# Side-chain swaps in a minibinder against a metal-dependent phosphohydrolase

The target was a metal-dependent phosphohydrolase from Actinomycetes.

Target sequence: MEDQWNRAVRVLGGVPTDAAADLTQRYGEPHRAYHNAFHVAAVLREAWEIADVSAEDWALLTLAICAHDVVYDARPGDDERASAAWAREKLTEAGLAERHVAKVSELVLATLGHQSDDPLAHILLDADLSILGADPVVYDGYAVAVRAEYSAVPDDLWRQGRSKVLRGLLDRADLFHTPQAVARWDAPARENLRRELSTLRDNAPKL

Starting minibinder, 76 residues: NIFLKTMLIQLRDFLEVLKNPEGYSKKTRDGVRRAMLDYYNVFKENPEFFSKAYAKDPKDYKELVKIFEEFEELEK

The predicted pose of the binder on its target:
């Protein structure tokens, strides 16, 4: 992660700072059961495998992927905006041109709704959601990890909120955006989402 | 640290899949191996980070190291 961040900064004409060390510290925070350094590495790998982009665009994606969860307090909306602000600050300090700083910030902000008209954002968003299309054993581990990140939420409220998120994802025609991600992940992701949703329903009290 | 313990359970489940080719399909083992490699590579590339991050959890850190050593042995 640090070497990839610093390389991307150099490709875009910047000078590496201590931002890479701050990334490492943040992604090692003790409250991160899923949204940690392992998640970022998986997103970078999945993005690399579906991307067909220039070296400059890959550098922008790398920075956005590294930054997209750099602030994570289980506060949707606030976390994404703060992560985009962190990226803007650090990349400005590194001397990147404003067009690149703005682009990385916009890519990070796209994770708020997982929707964008930008083809580059589509790669980030697809790679970020690739875990949904993982093998059921891997998916179930991810689901347990996310539950642990929300351990302060009582079980009934968790079931209600999680069920709403899963139904929302299943209702999207465009869960994945790129043809490569659709071919790889759409069907398995919908199977996993339906399976988790069914589990949440079966554990609810009967009327 | 409940988050480290949660990850250890997940990684032990991954090892159980990889150790039992008769109990799991090749598709399942390949998918789990791909995920396990992501964890393994991050750990191997950042040894000082993880030793510091889990310094207050020495038993669980030893278990994490042991899991990755077992994975290395499977990959020979």
């Amino acid at each position: 992660m640090e070497d990839q961040w610093n390389r991307a900064v150099r490709v875009l004409g910047g000078v590496p700072t201590d931002a890479a060390a701050d990334l490492t510290q943040r992604y090692g925070e003790p409250h991160r059961a899923y949204h940690n350094a392992f998640h970022v590495a998986a997103v970078l790998r999945e993005a690399w495998e579906i991307a067909d982009v220039s070296a400059e665009d890959w550098a922008l994606l790398t920075l956005a992927i590294c930054a997209h969860d750099v602030v994570y307090d289980a506060r949707p909306g606030d976390d994404e905006r703060a992560s985009a602000a962190w990226a803007r600050e650090k990349l400005t300090e590194a001397g990147l041109a404003e067009r690149h700083v703005a682009k990385v910030s916009e890519l990070v902000l796209a994770t708020l709704g997982h929707q964008s008209d930008d083809p580059l954002a589509h790669i980030l968003l697809d790679a970020d959601l690739s875990i949904l299309g993982a093998d059921p054993v891997v998916y179930d581990g991810y689901a347990v990890a996310v539950r642990a990140e929300y351990s302060a939420v009582p079980d009934d409220l968790w079931r209600q909120g999680r069920s709403k998120v899963l139904r929302g994802l299943l209702d999207r025609a465009d869960l994945f955006h790129t043809p490569q991600a659709v071919a790889r992940w759409d069907a398995p992701a919908r199977e996993n989402l339906r399976r988790e949703l069914s589990t949440l329903r079966d554990n609810a009290p009967k009327l | 640290n409940i988050f480290l313990k949660t990850m250890l359970i997940q990684l032990r489940d991954f090892l159980e899949v990889l150790k039992n080719p008769e109990g799991y399909s090749k598709k399942t083992r390949d998918g789990v191996r791909r995920a396990m490699l992501d964890y393994y590579n991050v750990f191997k590339e950042n040894p000082e980070f993880f030793s510091k991050a889990y310094a207050k959890d020495p038993k669980d850190y030893k278990e994490l190291v042991k899991i990755f050593e077992e994975f290395e042995e499977l990959e020979k």

All structures and effects described here were predicted by computer, with nothing measured in a lab.

## The binder's N-terminus

Against the starting design, which served as the first template, the N1S mutant roughly tied on predicted affinity. The binder's Asn1, just ahead of its first helix, had only grazed Pro30 in a target loop, and the shorter serine made no lasting contact with the target. Giving up so marginal a contact probably cost little. The template stayed as it was.

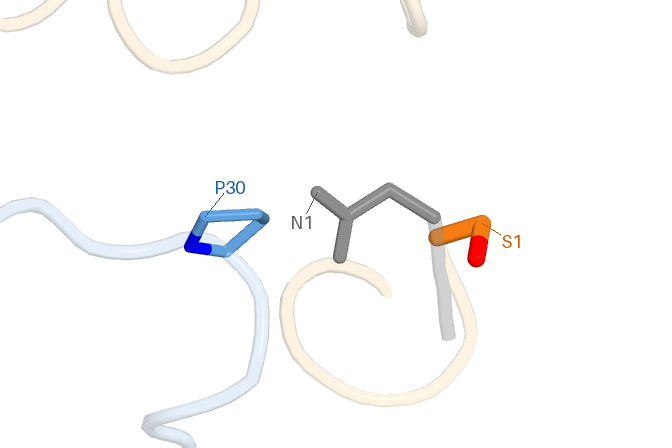
The N1S swap beside target Pro30, with the old side chain in gray, the new one in orange and the target residue in blue. In every panel, a dashed line is a polar contact in that particular model; the text counts only contacts that most of the models share.

The predicted effect of N1H on binding was detrimental. Where Asn1 had brushed target Pro30, the histidine mutant could not be modelled in a reliable position, so its contacts offered no explanation. Taken with the serine result, this suggested that the position accepted a small polar side chain more readily than a bulky ring. Asn1 was retained.

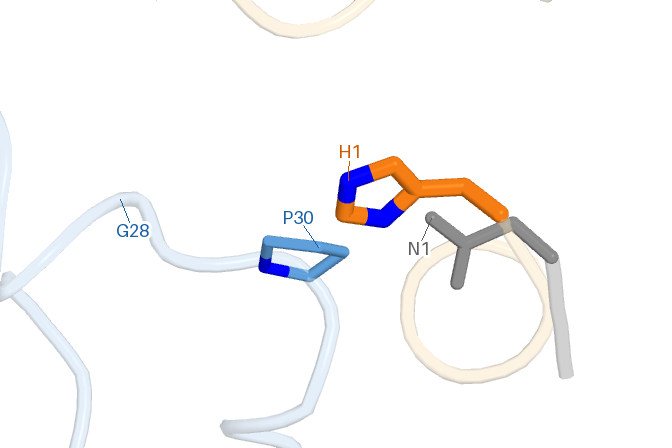
The N1H swap, shown with target Gly28 and Pro30.

## The middle of the first helix

The prediction for Q10I put its effect on binding down as favorable. In the binder's first helix, Gln10 had rested against Gly141 of a target helix, and isoleucine occupied the same spot. Glycine has no side chain, so it leaves a shallow patch on a helix that a neighbor can cover. The glutamine's polar amide had made no hydrogen bond to the target, and a compact hydrocarbon plausibly suited that patch better.

Elsewhere, the binder's Phe3 lost its packing against target His31 and Ala148, a reminder that a design can rank higher while shedding contacts. The Q10I mutant became the template.

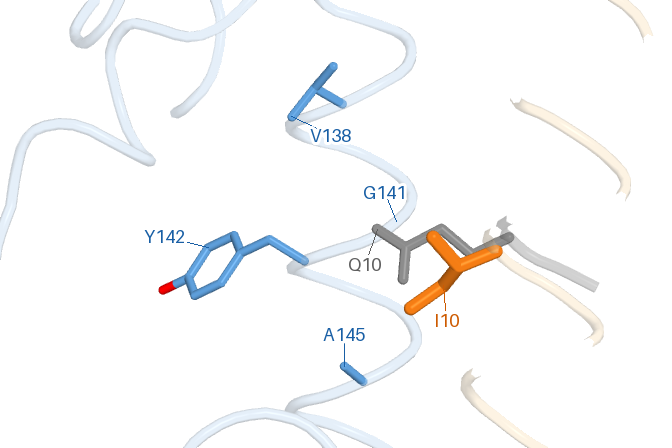
The Q10I swap, shown with target Val138, Gly141, Tyr142 and Ala145.

Against this template, the F14V mutant lost heavily on predicted affinity. One helical turn beyond Ile10, the binder's Phe14 had laid its ring across target Val137 and Val138. With valine there, no dependable bound arrangement emerged. Valine is also hydrophobic, but it is much shorter, and a reasonable inference is that it could not span the distance to the two target side chains. Phe14 stayed.

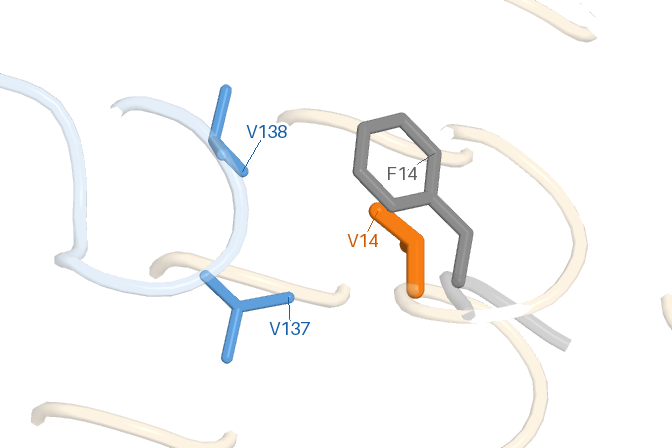
The F14V swap, shown with target Val137 and Val138.

## The second helix opposite target Arg45

The computed effect of D38E on binding was strongly detrimental. Asp38, on the binder's second helix, had sat against target Ala42 and formed a salt bridge with target Arg45. Glutamate kept both interactions and also packed against the arginine, while the binder's Val42 lost contact with target Ala37.

The swap preserved the negative charge and added just one methylene group. That extra length may have nudged the neighboring surfaces out of register, since a salt bridge has to fit the space between two backbones as well as pair opposite charges. The template kept Asp38.

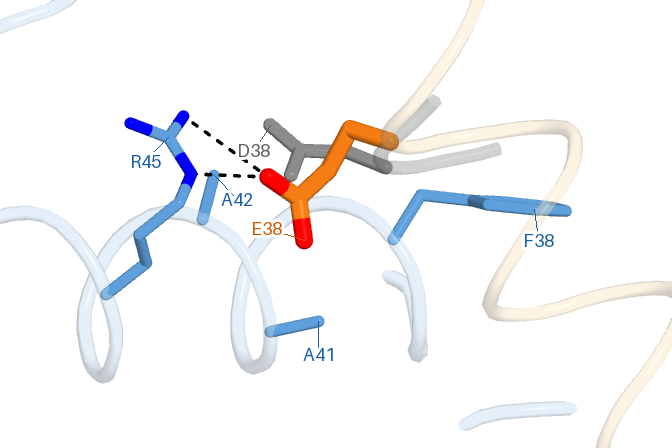
The D38E swap, shown with target Phe38, Ala41, Ala42 and Arg45.

## The target loop around Pro30

For I2L, the predicted effect on binding came out as highly favorable. At the start of the binder's first helix, Ile2 had made only glancing contact with target Ala148 and Ser151. Leucine settled against target His31, and its backbone formed a hydrogen bond with the backbone of target Pro30. The binder's Thr6 meanwhile stopped packing against target Val144.

Leucine and isoleucine contain the same atoms, but leucine branches one carbon farther from the main chain. That shape may have let the end of the helix lie more snugly against the loop. The swap joined Q10I in the template.

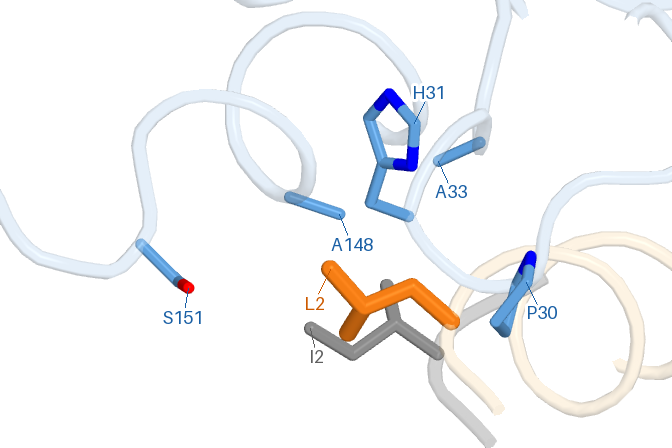
The I2L swap, shown with target Pro30, His31, Ala33, Ala148 and Ser151.

## Along the second helix

Compared with the updated template, the T28G mutant fell far behind on predicted affinity. The binder's Thr28 had both packed against and hydrogen-bonded to Asp135, in a target loop. Glycine scarcely reached that residue, and although the binder's Val32 gained a contact with it, a valine side chain cannot donate a hydrogen bond. The loss of a polar partner for the carboxylate was a likely cause, perhaps compounded by glycine's tendency to loosen helices. Thr28 was kept.

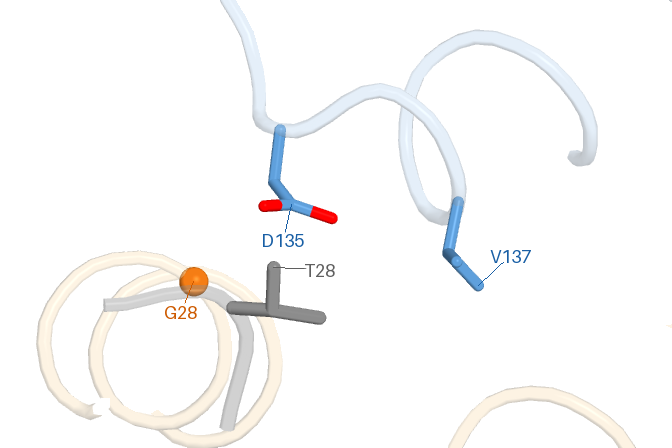
The T28G swap, shown with target Asp135 and Val137.

The modelled effect of Y39R on binding was detrimental. The binder's Tyr39 had leaned on target Phe38, and arginine did so too, so the partner was unchanged. The difference may have lain in the quality of the contact: tyrosine offers a rigid aromatic surface, whereas arginine brings a flexible chain and a charge that prefers water. The swap was not carried forward.

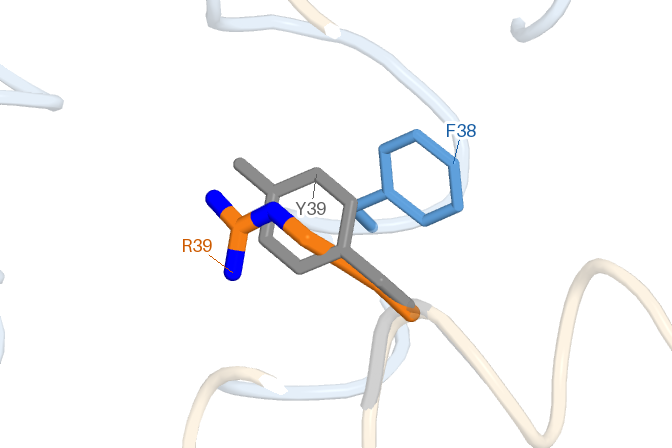
The Y39R swap, shown with target Phe38.

## The hydrophobic face of the first helix

When F14V was tried again, now on the template carrying I2L+Q10I, the prediction listed its effect on binding as strongly unfavorable. Phe14 had still covered target Val137 and Val138, and once more the valine mutant could not be placed with confidence. The better fit at position 2 apparently did not make the large ring dispensable. The template was unchanged.

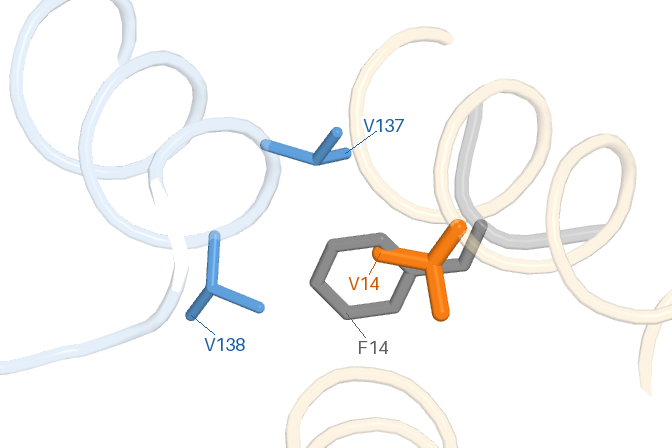
The F14V swap in the I2L+Q10I template, shown with target Val137 and Val138.

Against the template, the M7E mutant lost by a wide margin on computed affinity. The binder's Met7 had packed against target Phe38. Glutamate kept that contact and added a hydrogen bond to target Asn36, but the binder's Leu2 came away from target His31.

A carboxylate pays a steep price for shedding water next to a nonpolar ring, and the new hydrogen bond probably did not repay it. Methionine, being flexible and nonpolar, can mold itself to such a ring without that cost. Met7 remained.

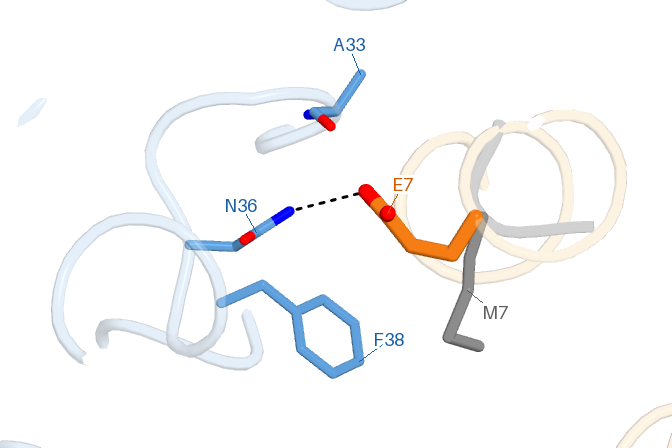
The M7E swap, shown with target Ala33, Asn36 and Phe38.

The effect of V17I on binding was predicted to be severely detrimental. The binder's Val17 had rested on target Val137, and isoleucine did the same, so the contacts did not explain the drop. The added carbon may have crowded an already close fit, but that was only a guess. The template kept Val17.

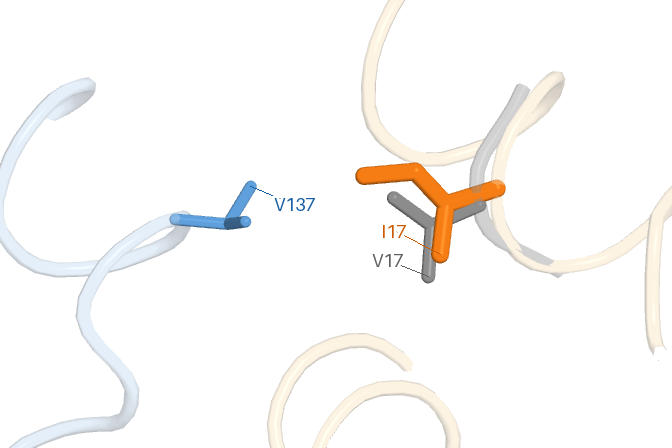
The V17I swap, shown with target Val137.

The prediction for I9F gave its effect on binding as very unfavorable. The binder's Ile9 had only skimmed target Val144. Phenylalanine packed properly against it, but the binder's Leu2 lost its contact with target His31, as it had with M7E. One possible reading is that making room for the ring shifted the first helix and disturbed its fit against the loop. Ile9 was left in place.

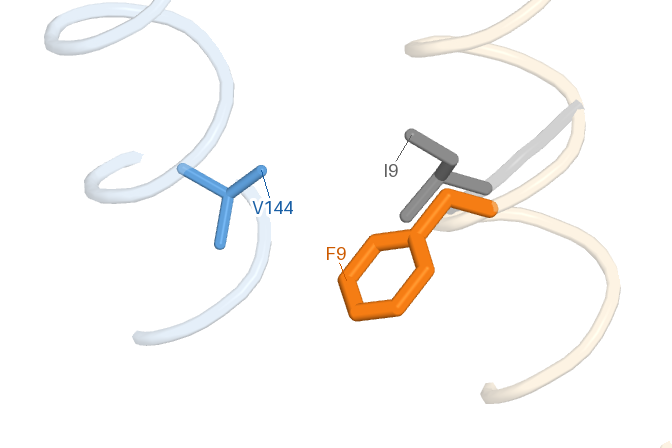
The I9F swap, shown with target Val144.

## The target backbone from Tyr27 to Arg32

Against the template, the F3Q mutant won on predicted affinity. In the template, the binder's Phe3 had packed against target Pro30, Arg32, Asn36 and Phe38, with a main-chain hydrogen bond to Pro30. Glutamine kept that bond, lay against target Gly28, Pro30 and Arg32, and used its side chain to hydrogen-bond to the backbone of target Tyr27, Glu29 and Arg32. Elsewhere, the binder's Leu2 gained contact with target Ala33, and Phe49 in its third helix with target Thr24 and Gln25.

Loops and helix ends often expose backbone groups that lack partners. A glutamine amide can both donate and accept hydrogen bonds, which probably made it a better match here than a phenyl ring. The contrast with position 10 was instructive, because glutamine had found no such partners on the target there. F3Q was added to the template.

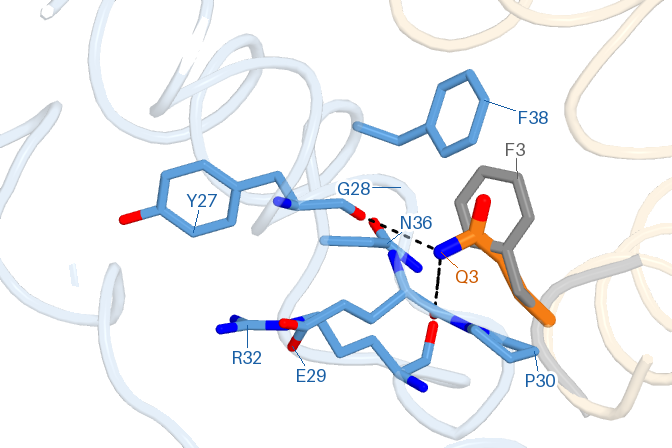
The F3Q swap, shown with target Tyr27, Gly28, Glu29, Pro30, Arg32, Asn36 and Phe38.

## The target helices bearing Arg45 and Val137

The computed effect of D38W on binding was sharply detrimental. Tryptophan spread over target Ala41, Ala42 and Arg45, but it could not form the salt bridge that the binder's Asp38 had made with Arg45. Distant contacts changed too: the binder's Gln3 lost its hydrogen bond to the backbone of target Arg32, and its Thr28 lost both packing and hydrogen bonding with target Asp135.

Charge alone could not account for the results at this position, since glutamate had kept the salt bridge and also fared badly. Both replacements were larger than aspartate and both disturbed contacts elsewhere, which suggested limited room. Asp38 stayed.

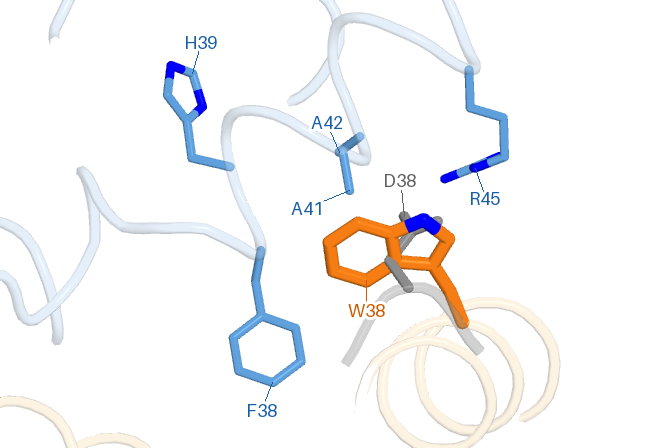
The D38W swap, shown with target Phe38, His39, Ala41, Ala42 and Arg45.

For F14M, the predicted effect on binding was unfavorable. Whereas the binder's Phe14 had covered target Val137 and Val138, methionine held no consistent contact with the target. The setback was smaller than those seen with valine on earlier templates, yet neither hydrophobic substitute matched phenylalanine. The site seemed to need the breadth and rigidity of the ring, and Phe14 was retained.

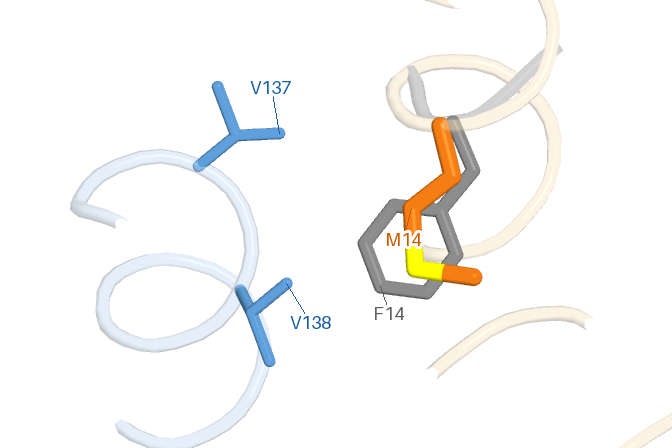
The F14M swap, shown with target Val137 and Val138.

## The whole interface

The best design in the series carried I2L+F3Q+Q10I. It ranked far above the starting design in predicted binding, and its interface was modelled with confidence.

Final sequence: NLQLKTMLIILRDFLEVLKNPEGYSKKTRDGVRRAMLDYYNVFKENPEFFSKAYAKDPKDYKELVKIFEEFEELEK

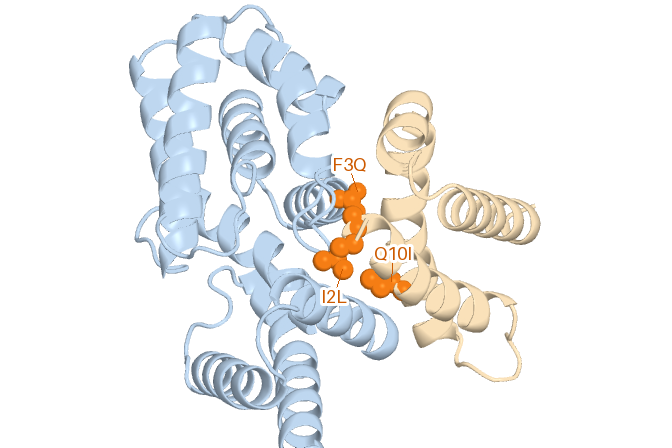
The final complex, with the target in pale blue, the binder in pale orange and the side chains changed by I2L+F3Q+Q10I as orange spheres.

At the target loop around Pro30, the predictions favored leucine at binder position 2, packing against target His31, Ala33 and Ala148, and glutamine at position 3, hydrogen-bonding to the exposed backbone. Farther along the first helix, they favored nonpolar side chains of particular shapes: Met7 against target Phe38, Ile10 over target Gly141, the Phe14 ring across target Val137 and Val138, and the small Val17 beside target Val137.

On the binder's second helix, they favored Thr28 as a hydrogen-bond partner for target Asp135, the short acidic Asp38 opposite target Arg45, and the aromatic Tyr39 against target Phe38. The binder's Arg34 also formed salt bridges with target Glu46 and Glu49, and its Val42 and Phe50 helped surround target Phe38, but these positions were never varied, so their preferences remained untested.

The swaps to avoid, according to the predictions, were those that placed a charge against target Phe38, removed the ring at binder position 14 or the side chain at 28, or added bulk at 1, 9, 17 or 38. Overall, the modelled target favored polar groups where it had partners ready for them and closely fitted nonpolar groups elsewhere, with no side chain so large that it unsettled the other contacts.